The target is a glutathione S-transferase from Petrosaviidae, a member of an enzyme family that attaches glutathione to reactive compounds.

Target sequence: MADVMLLDFWASPFGQRCRIALAEKGVAYEYSEQNLEQKSELLLRSNPVHKKIPVLLHGGRPVCESLIILTYIDEAWPEMMPLLPRDPYARAQARFWANYIDNKVYTMEPRFIKTTEKRTKPCRFNVPQS

The binder is an antibody Fv, which starts as: VH: QVQLQQPGAELVKPGASVKLSCKASGYGAIIGFMHWVKQRPGRGLEWIGRILLNYDDTAYNEKFKSKATLTVDKPSSTAYMALSSLTSADSAVYYCARPILLGYGGLDYWGQGTTLTVSS VL: QAVVTQESALTTSPGETVTLTCRSSTGAITRANGANWVQEKPDHLFTGLIGGTSKRAPGVPARFSGSLIGDKAALTITGGQTEDEAIYFCALRHGKEKVFGGGTKLTVL

Backbone model:
């Protein structure tokens, strides 16, 4: 088992991305649930720039930002099922659209998003805090 | 790679406390996880806990939460396990163990173990 | 409070293939449990063999392999040798904890 920890929040779609990627690669890891109202010393020291989850710790070294973490997982465990296309152009296009969704969907005003079941409520596209 | 050095033996009285050391040397000595493991004759291995050395983050087996405390002194590259309120059940060999940094995982490197004897 | 179970003892002969298994009381073992295999030789000499279910540690002979077989984790020694006589422990991740099996004593006659 690689020395892997994921700093995460259970409701985060950005964290869910990383959980799914690690599961698809069959990578064992320690899940570390973070209290976003009282951020841990571990979170603040491992992501001092943005102080946000998710953070992947691999051998004690942090990788921040969920789309960057996905690329890292794909490269660090290349012998398992690929997460991104191997073809450089297809790979670039996949990354473009993932980044577009993050910038346009998860940060947009709710009027473009079908976000609004009463129970699902959060206007930040179900991103708990970051 | 990383080498882990532990004292060979400790003799202590019931009720006392002890602080067992594990000195790490080599490249990456204070980065990543270090695990602590208990071995009693005929009883196999018990995982006590781990410390994330570069962040001082700890996790413990529930059985040992009130017994063991894991720390690290980064200037000396020495990890410690403090054991409190010692009884004869704490007599065992205690190991520190580490995975390879950023490589293949697991408990690849083991210290030689410290034999703790709790005797009146 | 997971219990990890291994065969208490196995006997093999030089050149034979032997498989040691590791079972969890909580259910089927998956890659998420990150099965580790360690070898103990006399005078408390511990060596890591396998981590992450199937990855050999550096310097571990190719005759050692790790896998999942049904609901269990497995260590297979293909073409066992006399120096493989040892006690073998598996360890599994359950949440933040690691849980060791009871160990399998392998005798090579």
């Amino acid at each position: 088992m690689a020395d892997v920890m994921l700093l995460d929040f259970w409701a985060s779609p950005f964290g869910q991305r990383c959980r799914i990627a690690l599961a698809e690669k069959g990578v064992a890891y320690e899940y570390s649930e973070q209290n976003l109202e009282q951020k841990s010393e571990l979170l603040l020291r491992s992501n001092p720039v943005h102080k946000k989850i998710p953070v992947l710790l691999h051998g004690g070294r942090p990788v921040c930002e969920s789309l960057i973490i996905l690329t890292y997982i794909d490269e660090a465990w290349p012998e398992m099922m690929p997460l991104l296309p191997r073809d450089p152009y297809a790979r670039a296009q996949a990354r473009f659209w993932a980044n577009y969704i993050d910038n346009k969907v998860y940060t947009m005003e709710p009027r473009f998003i079908k976000t609004t079941e009463k129970r699902t409520k959060p206007c930040r596209f179900n991103v708990p805090q970051s | 790679q990383v080498q882990l050095q532990q004292p060979g033996a400790e003799l202590v009285k019931p009720g006392a406390s002890v602080k067992l050391s594990c000195k790490a040397s080599g490249y990456g000595a204070i980065i990543g996880f270090m695990h602590w493991v208990k071995q009693r004759p005929g009883r196999g291995l018990e995982w006590i806990g781990r410390i994330l050395l570069n962040y001082d983050d700890t996790a413990y087996n529930e059985k040992f939460k009130s017994k063991a405390t894991l720390t690290v002194d980064k200037p000396s590259s020495t990890a410690y396990m403090a054991l409190s309120s010692l009884t004869s059940a704490d007599s065992a060999v205690y190991y520190c163990a580490r995975p390879i940094l950023l490589g293949y995982g697991g408990l690849d490197y083991w210290g030689q173990g410290t034999t703790l004897t709790v005797s009146s | 409070q997971a219990v990890v179970t291994q065969e208490s003892a196995l006997t093999t002969s030089p050149g034979e293939t032997v498989t040691l298994t590791c079972r969890s009381s909580t259910g089927a073992i998956t890659r998420a449990n990150g099965a580790n295999w360690v070898q103990e030789k006399p005078d408390h000499l511990f060596t890591g063999l396998i981590g992450g279910t199937s990855k050999r540690a550096p310097g571990v002979p190719a005759r050692f392999s790790g896998s999942l077989i049904g609901d269990k984790a497995a260590l297979t020694i293909t073409g066992g040798q006399t120096e493989d006589e040892a006690i073998y422990f598996c360890a599994l991740r359950h949440g933040k904890e690691k849980v060791f099996g009871g160990g399998t004593k392998l005798t090579v006659l």

The site spans the target's N-terminal residues Met1 to Asp3, strand residues including Met5, Glu30, Leu57 and Arg61, loops around Gly26 and Gly60, and a helix bearing Leu42, Arg45 and Ser46. All structures and binding effects described here are computed, and none is measured.

Binder residues are marked VH or VL and numbered sequentially along each chain. Each step mutates the working design, the best one so far.

## Step 1

Problem: VH Gly32 grazes target Asp3, Gly59 and Gly60. VH Phe33 rests against target Asp3 and Met5, with a backbone hydrogen bond to Asp3. Is the variant with VH Gly32 to Arg and Phe33 to Leu predicted to be the better binder?

Solution: No, predicted far worse. No reliable pose emerges, so the new contacts are unknown. Arginine may crowd the site, or leucine may cover it less well than the ring.

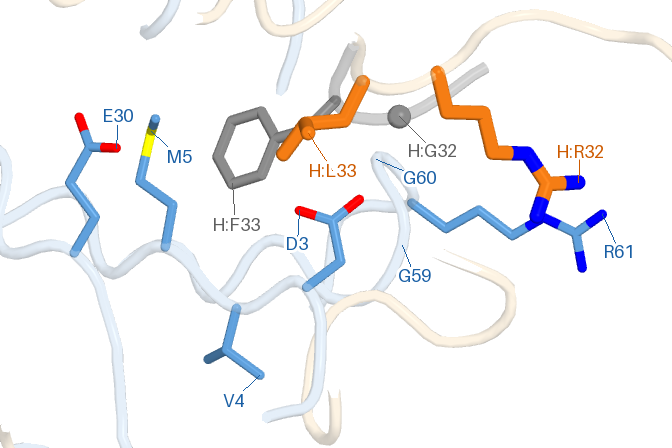
VH Gly32 to Arg and Phe33 to Leu are overlaid on the earlier pose, old side chains gray and new ones orange, with target residues including Asp3, Met5 and Gly60 in blue. Dashes in these pictures mark polar contacts in a single prediction; only those that persist from model to model count as bonds in the text.

## Step 2

Problem: VH Gly103 has no steady target contact, VL Arg31 lies against target Gly26, and VL Gly51 brushes target Met1. Are VH Gly103 to Tyr, VL Arg31 to Leu and VL Gly51 to Phe predicted to strengthen binding?

Solution: No, predicted binding is much weaker. The variant cannot be placed with confidence, perhaps because aromatic rings do not fit where the glycines sit.

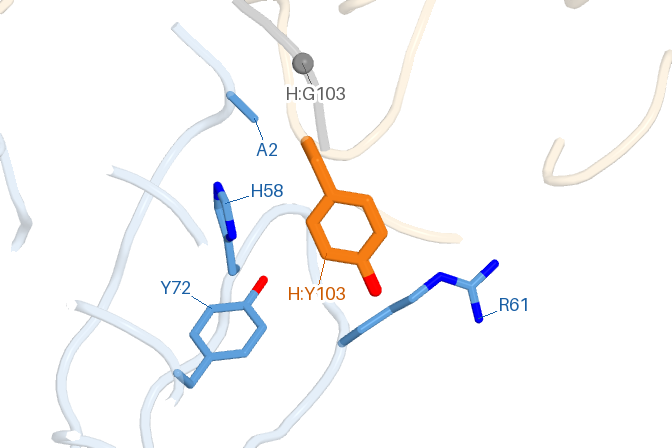
VH Gly103 to Tyr is shown with target Ala2, His58, Arg61 and Tyr72.

## Step 3

Problem: In CDR-H2, VH Tyr55 covers target Leu42, Arg45 and Ser46. In CDR-H3, VH Ile100 has no steady contact and VH Leu102 meets target His58. Up, down, or flat: predicted binding after VH Tyr55 to Phe, Ile100 to Leu and Leu102 to Thr?

Solution: Up, and all three mutations enter the working design. VH Phe55 keeps the helix contacts and adds a backbone hydrogen bond to target Arg45. VH Thr102 bonds backbone to backbone with target Met1, which VH Leu100 grazes. VH Leu101 loses target Gly59, and VL Arg93 loses target Met1. The new bonds may outweigh those losses, though no single mutation can take the credit.

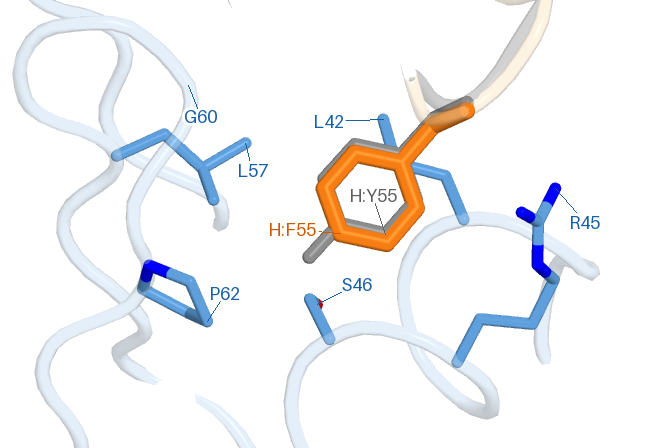
VH Tyr55 to Phe is shown with target Leu42, Arg45 and Ser46.

## Step 4

Problem: VH Phe33 sits on target Asp3 and Met5, VH Leu100 skims target Met1, and VH Asp108 has no lasting contact. Do VH Phe33 to Ile, Leu100 to Gly and Asp108 to Asn give a better predicted binder?

Solution: No, predicted far worse, with no dependable pose. Losing the ring's broad surface or loosening CDR-H3 with glycine could be responsible.

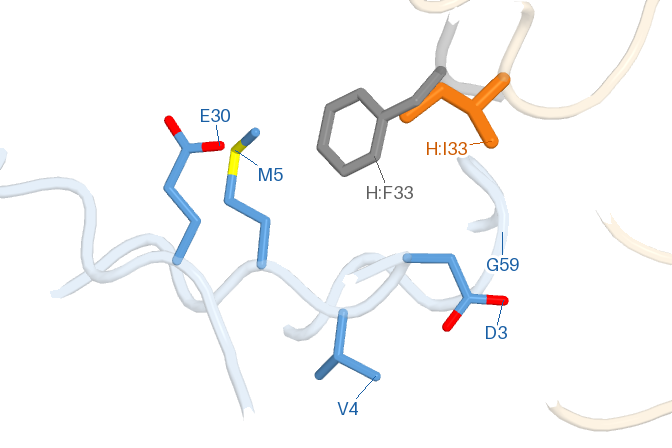
VH Phe33 to Ile is shown with target Asp3, Met5 and Glu30.

## Step 5

Problem: VH Tyr27 brushes target Arg61, and VH Phe55 holds the target helix. VH Asp57 touches target Leu42 near the like-charged target Glu30. Are VH Tyr27 to Gln, Phe55 to Ile and Asp57 to Asn predicted to strengthen binding?

Solution: No, predicted binding is much weaker. VH Gln27 makes no steady contact. VH Ile55 retains target Leu42 and Arg45 but loses Ser46 and the backbone hydrogen bond, and the salt bridge from VH Asp56 to target Arg45 disappears. VH Asn57 still touches target Leu42 and removes the like charge, which apparently cannot offset a poorer fit on the helix.

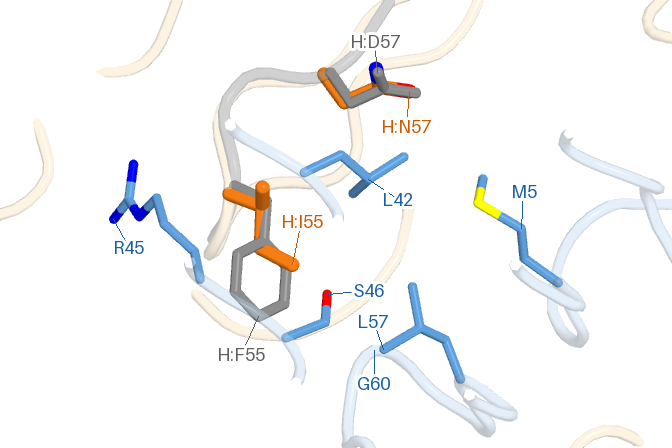
VH Phe55 to Ile and Asp57 to Asn are shown with target Leu42, Arg45 and Ser46.

## Step 6

Problem: VH Phe33 in CDR-H1 contacts target Asp3 and Met5, and VH Pro99 in CDR-H3 also leans on that aspartate. Up, down, or flat: predicted binding after VH Phe33 to Leu and Pro99 to Tyr?

Solution: Sharply down. VH Tyr99 reaches target Ala2 and Asp3, but VH Leu33 keeps only Asp3. Methionine packs well against aromatic rings, so losing target Met5 is a plausible cost, though the proline's removal may also matter.

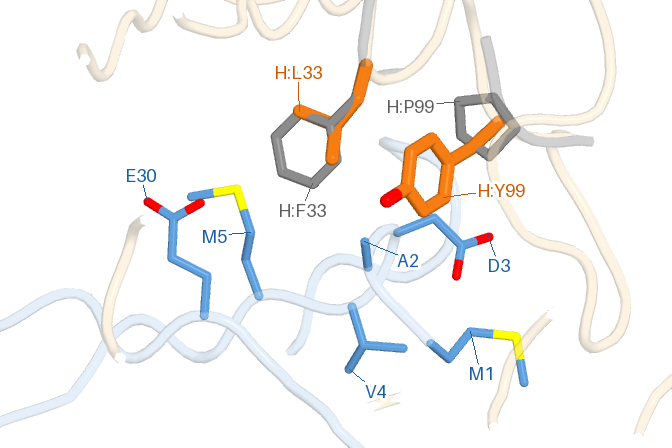
VH Phe33 to Leu and Pro99 to Tyr are shown with target Ala2, Asp3 and Met5.

## Step 7

Problem: VH Phe33 lies over target Asp3 and Met5, while VL Lys55 in CDR-L2 has no steady contact. Do VH Phe33 to Asn and VL Lys55 to Leu give a better predicted binder?

Solution: No, predicted far worse, and the binder's placement is uncertain. A small polar amide is probably a poor partner for the target's nonpolar methionine, although the VL mutation is not tested separately.

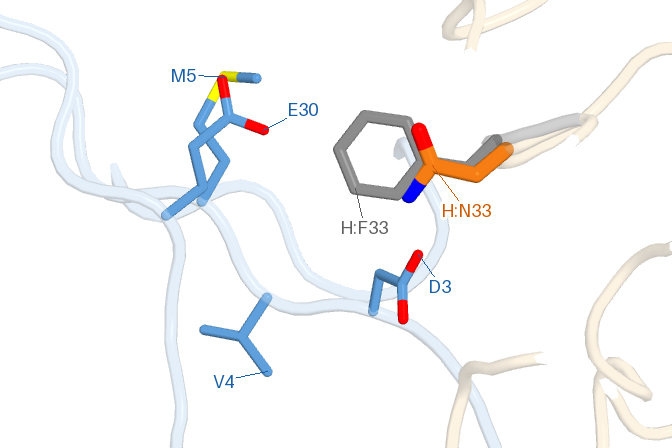
VH Phe33 to Asn is overlaid on the earlier pose beside target Asp3, Val4, Met5 and Glu30.

## Step 8

Problem: VH Tyr104 in CDR-H3 rests on target Trp77, and VL Arg31 in CDR-L1 rests on target Gly26. Are VH Tyr104 to Pro and VL Arg31 to Lys predicted to strengthen binding?

Solution: Yes, predicted binding is stronger, and both mutations join the working design. VL Lys31 keeps target Gly26, while VH Pro104 only grazes target Met1. These contacts do not explain the gain. Proline may stiffen the loop in a useful shape.

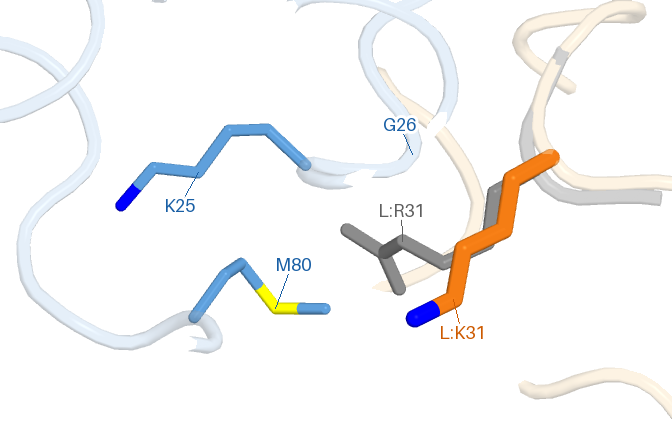
VL Arg31 to Lys is shown with target Lys25, Gly26 and Met80.

## Step 9

Problem: VH Ile31 meets target Gly60, and VH Gly103 shares a backbone hydrogen bond with target Met1. VL Arg93 lies against target Tyr29 and forms a salt bridge with Glu30. Up, down, or flat: predicted binding after VH Ile31 to Val, VH Gly103 to Leu and VL Arg93 to Tyr?

Solution: Down. VH Val31 only skims target Gly59 to Arg61, VH Leu103 has no steady contact, and VL Tyr93 merely brushes target Asp3. Neutral tyrosine cannot replace the charge pair, and the lost backbone bond probably adds to the cost.

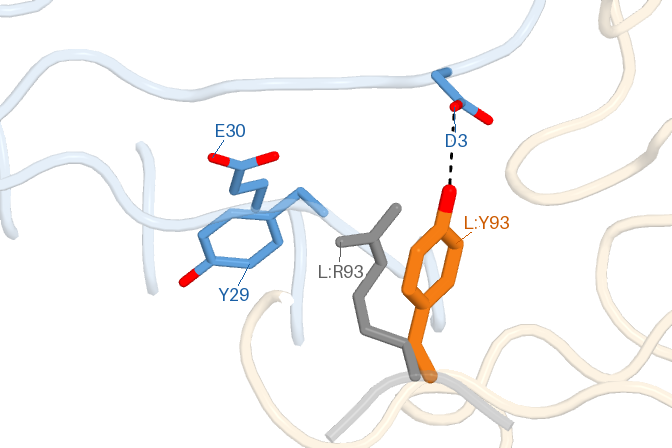
VL Arg93 to Tyr is shown with target Asp3, Tyr29 and Glu30.

## Step 10

Problem: VH Ile31 contacts target Gly60, VH Asn54 hydrogen-bonds to target Arg45 and Gly60, and VL Lys96 lies against target Glu30. Do VH Ile31 to Tyr, VH Asn54 to Ala and VL Lys96 to Gly give a better predicted binder?

Solution: No, predicted far worse, without a trustworthy pose. Alanine lacks the hydrogen-bonding amide, glycine removes a positive charge beside an acid, and tyrosine adds bulk. Any of these could contribute.

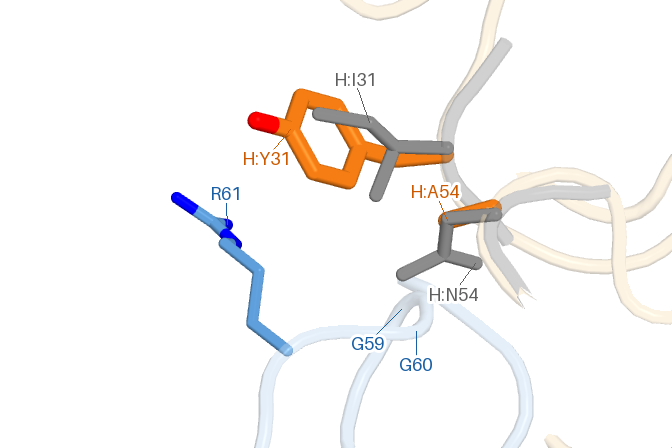
VH Ile31 to Tyr and Asn54 to Ala are shown with target Gly59, Gly60 and Arg61.

## Step 11

Problem: VH Pro99 leans on target Asp3, VL Lys31 touches target Gly26, and VL Gly52 has no steady contact. Are VH Pro99 to Asn, VL Lys31 to Met and VL Gly52 to Val predicted to strengthen binding?

Solution: No, predicted binding is weaker. VH Asn99 only grazes target Ala2 and Asp3, VL Met31 keeps target Gly26, and VL Val52 gains nothing. Losing proline's packing and rigidity is a possible cause.

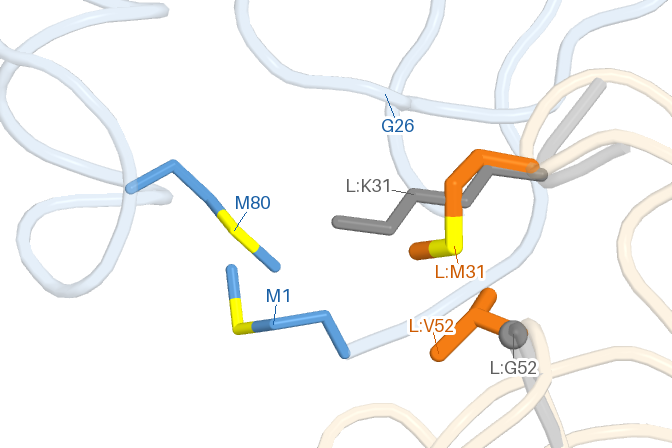
VL Lys31 to Met and Gly52 to Val are shown with target Met1, Gly26 and Met80.

## Step 12

Problem: VH Pro99 contacts target Asp3, and VH Gly105 bonds backbone to backbone with target Met1. Up, down, or flat: predicted binding after VH Pro99 to Trp and Gly105 to Arg?

Solution: Down. Despite its size, VH Trp99 only skims target Met1 to Asp3, and VH Arg105 finds no lasting partner. Large side chains may keep the CDR-H3 backbone from approaching the target's N-terminus.

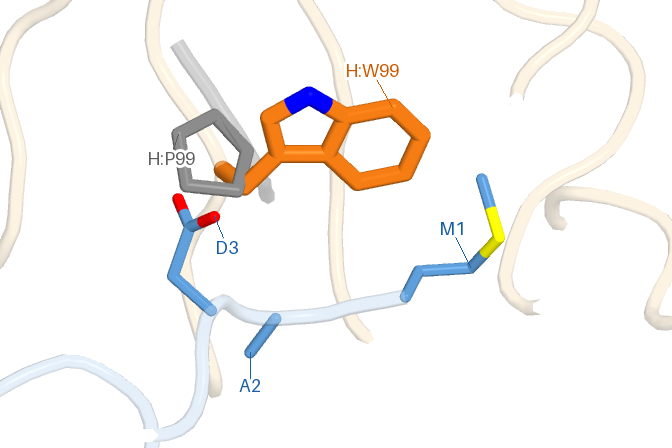
VH Pro99 to Trp is shown with target Met1, Ala2 and Asp3.

## Step 13

Problem: VH Asn54 hydrogen-bonds to target Arg45 and Gly60, as VH Gly105 does to target Met1. Do VH Asn54 to Phe and Gly105 to Ser give a better predicted binder?

Solution: No, predicted far worse. VH Phe54 keeps the backbone bond to target Arg45 but not the bond to Gly60, and VH Ser105 only brushes target Ala2. VH Ile31 also loses target Gly60. A new contact between VH Phe55 and target Pro62 seems too little to compensate.

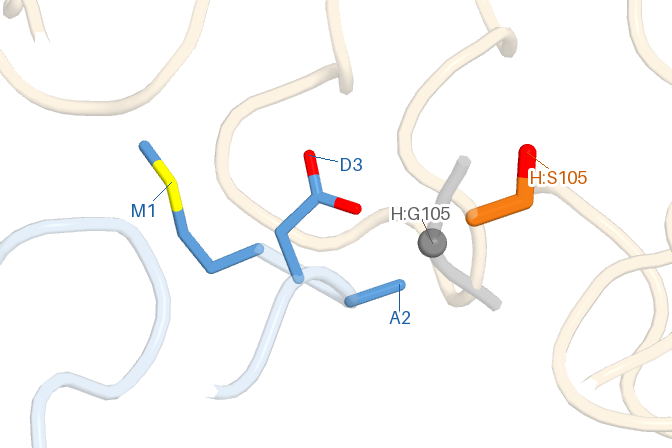
VH Gly105 to Ser is shown with target Met1, Ala2 and Asp3.

## Step 14

Problem: VH Gly103 bonds to the backbone of target Met1, and VL Ala32 grazes target Ala28. Are VH Gly103 to Ser and VL Ala32 to Pro predicted to strengthen binding?

Solution: No, predicted binding is weaker. Yet VH Ser103 forms backbone bonds with target Met1 and Ala2, VH Pro104 settles against that methionine, and VL Pro32 meets target Gly26. The contacts do not account for the decline, which might reflect strain in either loop.

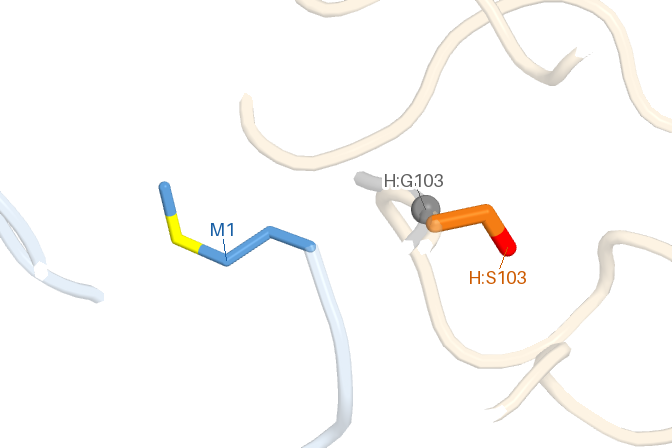
VH Gly103 to Ser is shown with target Met1.

## Step 15

Problem: VH Pro104 brushes target Met1, VH Gly105 bonds to that residue's backbone, and VL Lys31 contacts target Gly26. Up, down, or flat: predicted binding after VH Pro104 to Val, VH Gly105 to Val and VL Lys31 to Val?

Solution: Down. VH Val104 takes up a backbone bond to target Met1, while VH Val105 only skims Met1 and Ala2. VL Val31 keeps target Gly26, but VH Ile31 loses target Gly60. Branched valines may disfavor a turn that proline and glycine adopt readily.

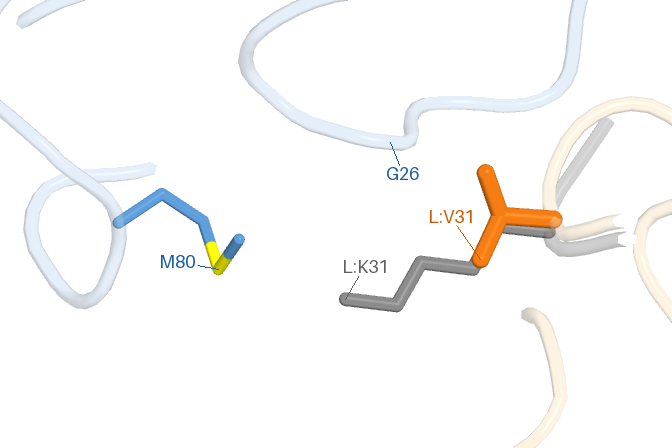
VL Lys31 to Val is shown with target Gly26 and Met80.

## Step 16

Problem: VH Phe55 covers target Leu42, Arg45 and Ser46, and VH Leu101 lies against target Arg61. Do VH Phe55 to Tyr and Leu101 to Pro give a better predicted binder?

Solution: No, predicted comparable, so the working design stays. VH Tyr55 keeps the same helix contacts, including the backbone bond to target Arg45, while VH Pro101 has no steady contact. This suggests that either ring suits the helix and that packing against target Arg61 is dispensable.

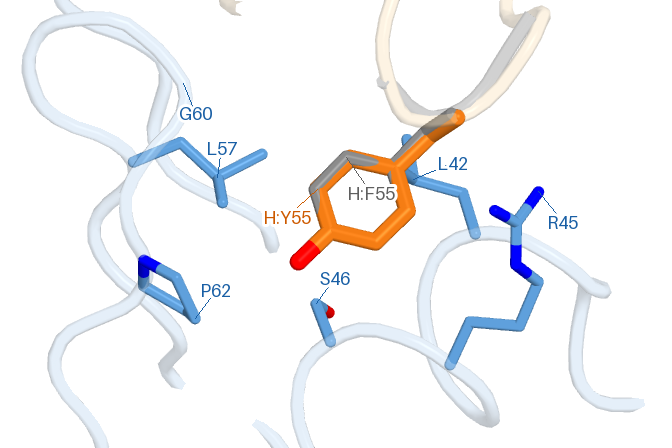
VH Phe55 to Tyr is shown with target Leu42, Arg45 and Ser46.

## Step 17

Problem: VH Phe33 contacts target Asp3 and Met5, and VH Phe55 contacts target Leu42, Arg45 and Ser46. Are VH Phe33 to Tyr and Phe55 to Leu predicted to strengthen binding?

Solution: No, predicted binding is much weaker. VH Tyr33 keeps its packing and adds a hydrogen bond to target Glu30. VH Leu55 trades target Ser46 for Leu57, and VH Asn54 loses its backbone bond to target Arg45. The helix may need a flat ring, though burying the new hydroxyl could also carry a cost.

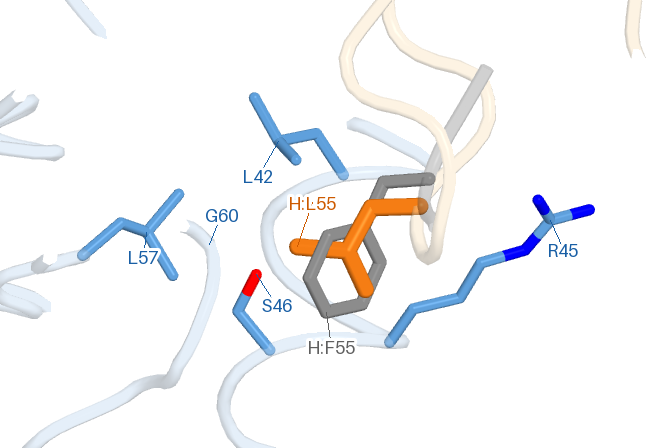
VH Phe55 to Leu is shown with target Leu42, Arg45, Ser46 and Leu57.

## The resulting design

The best design overall comes from step 8 and is predicted to bind better than the start. It carries VH Tyr55 to Phe, Ile100 to Leu, Leu102 to Thr and Tyr104 to Pro, plus VL Arg31 to Lys.

Final sequence: VH: QVQLQQPGAELVKPGASVKLSCKASGYGAIIGFMHWVKQRPGRGLEWIGRILLNFDDTAYNEKFKSKATLTVDKPSSTAYMALSSLTSADSAVYYCARPLLTGPGGLDYWGQGTTLTVSS VL: QAVVTQESALTTSPGETVTLTCRSSTGAITKANGANWVQEKPDHLFTGLIGGTSKRAPGVPARFSGSLIGDKAALTITGGQTEDEAIYFCALRHGKEKVFGGGTKLTVL

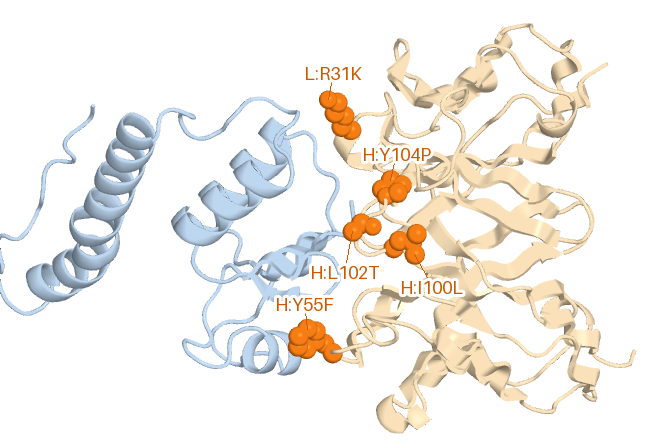
The whole final complex shows the target in pale blue, the binder in pale orange, and side chains that differ from the start as orange spheres.

## What this target wants

Every step combines mutations, so preferences at single positions are inferences. The predictions favor two aromatic anchors: Phe at VH 33 against target Asp3 and Met5, and Phe or Tyr at VH 55 against the target helix.

Around these, they favor keeping complementary polar groups. VH Asn54 bonds to the backbone of target Gly60, VH Asp56 pairs with target Arg45, and VH Arg50 and VL Arg93 pair with target Glu30, although VH 50 and 56 are never varied. At the target's N-terminus, they favor compact CDR-H3 residues, with VH Pro99 on target Asp3 and VH Gly103 and Gly105 offering their backbones to target Met1.

The predictions disfavor variants that replace VH Phe33 or Asn54, put an aliphatic side chain at VH 55, or add bulk at VH 99, 103 or 105. Extra contacts alone do not reliably improve predicted binding.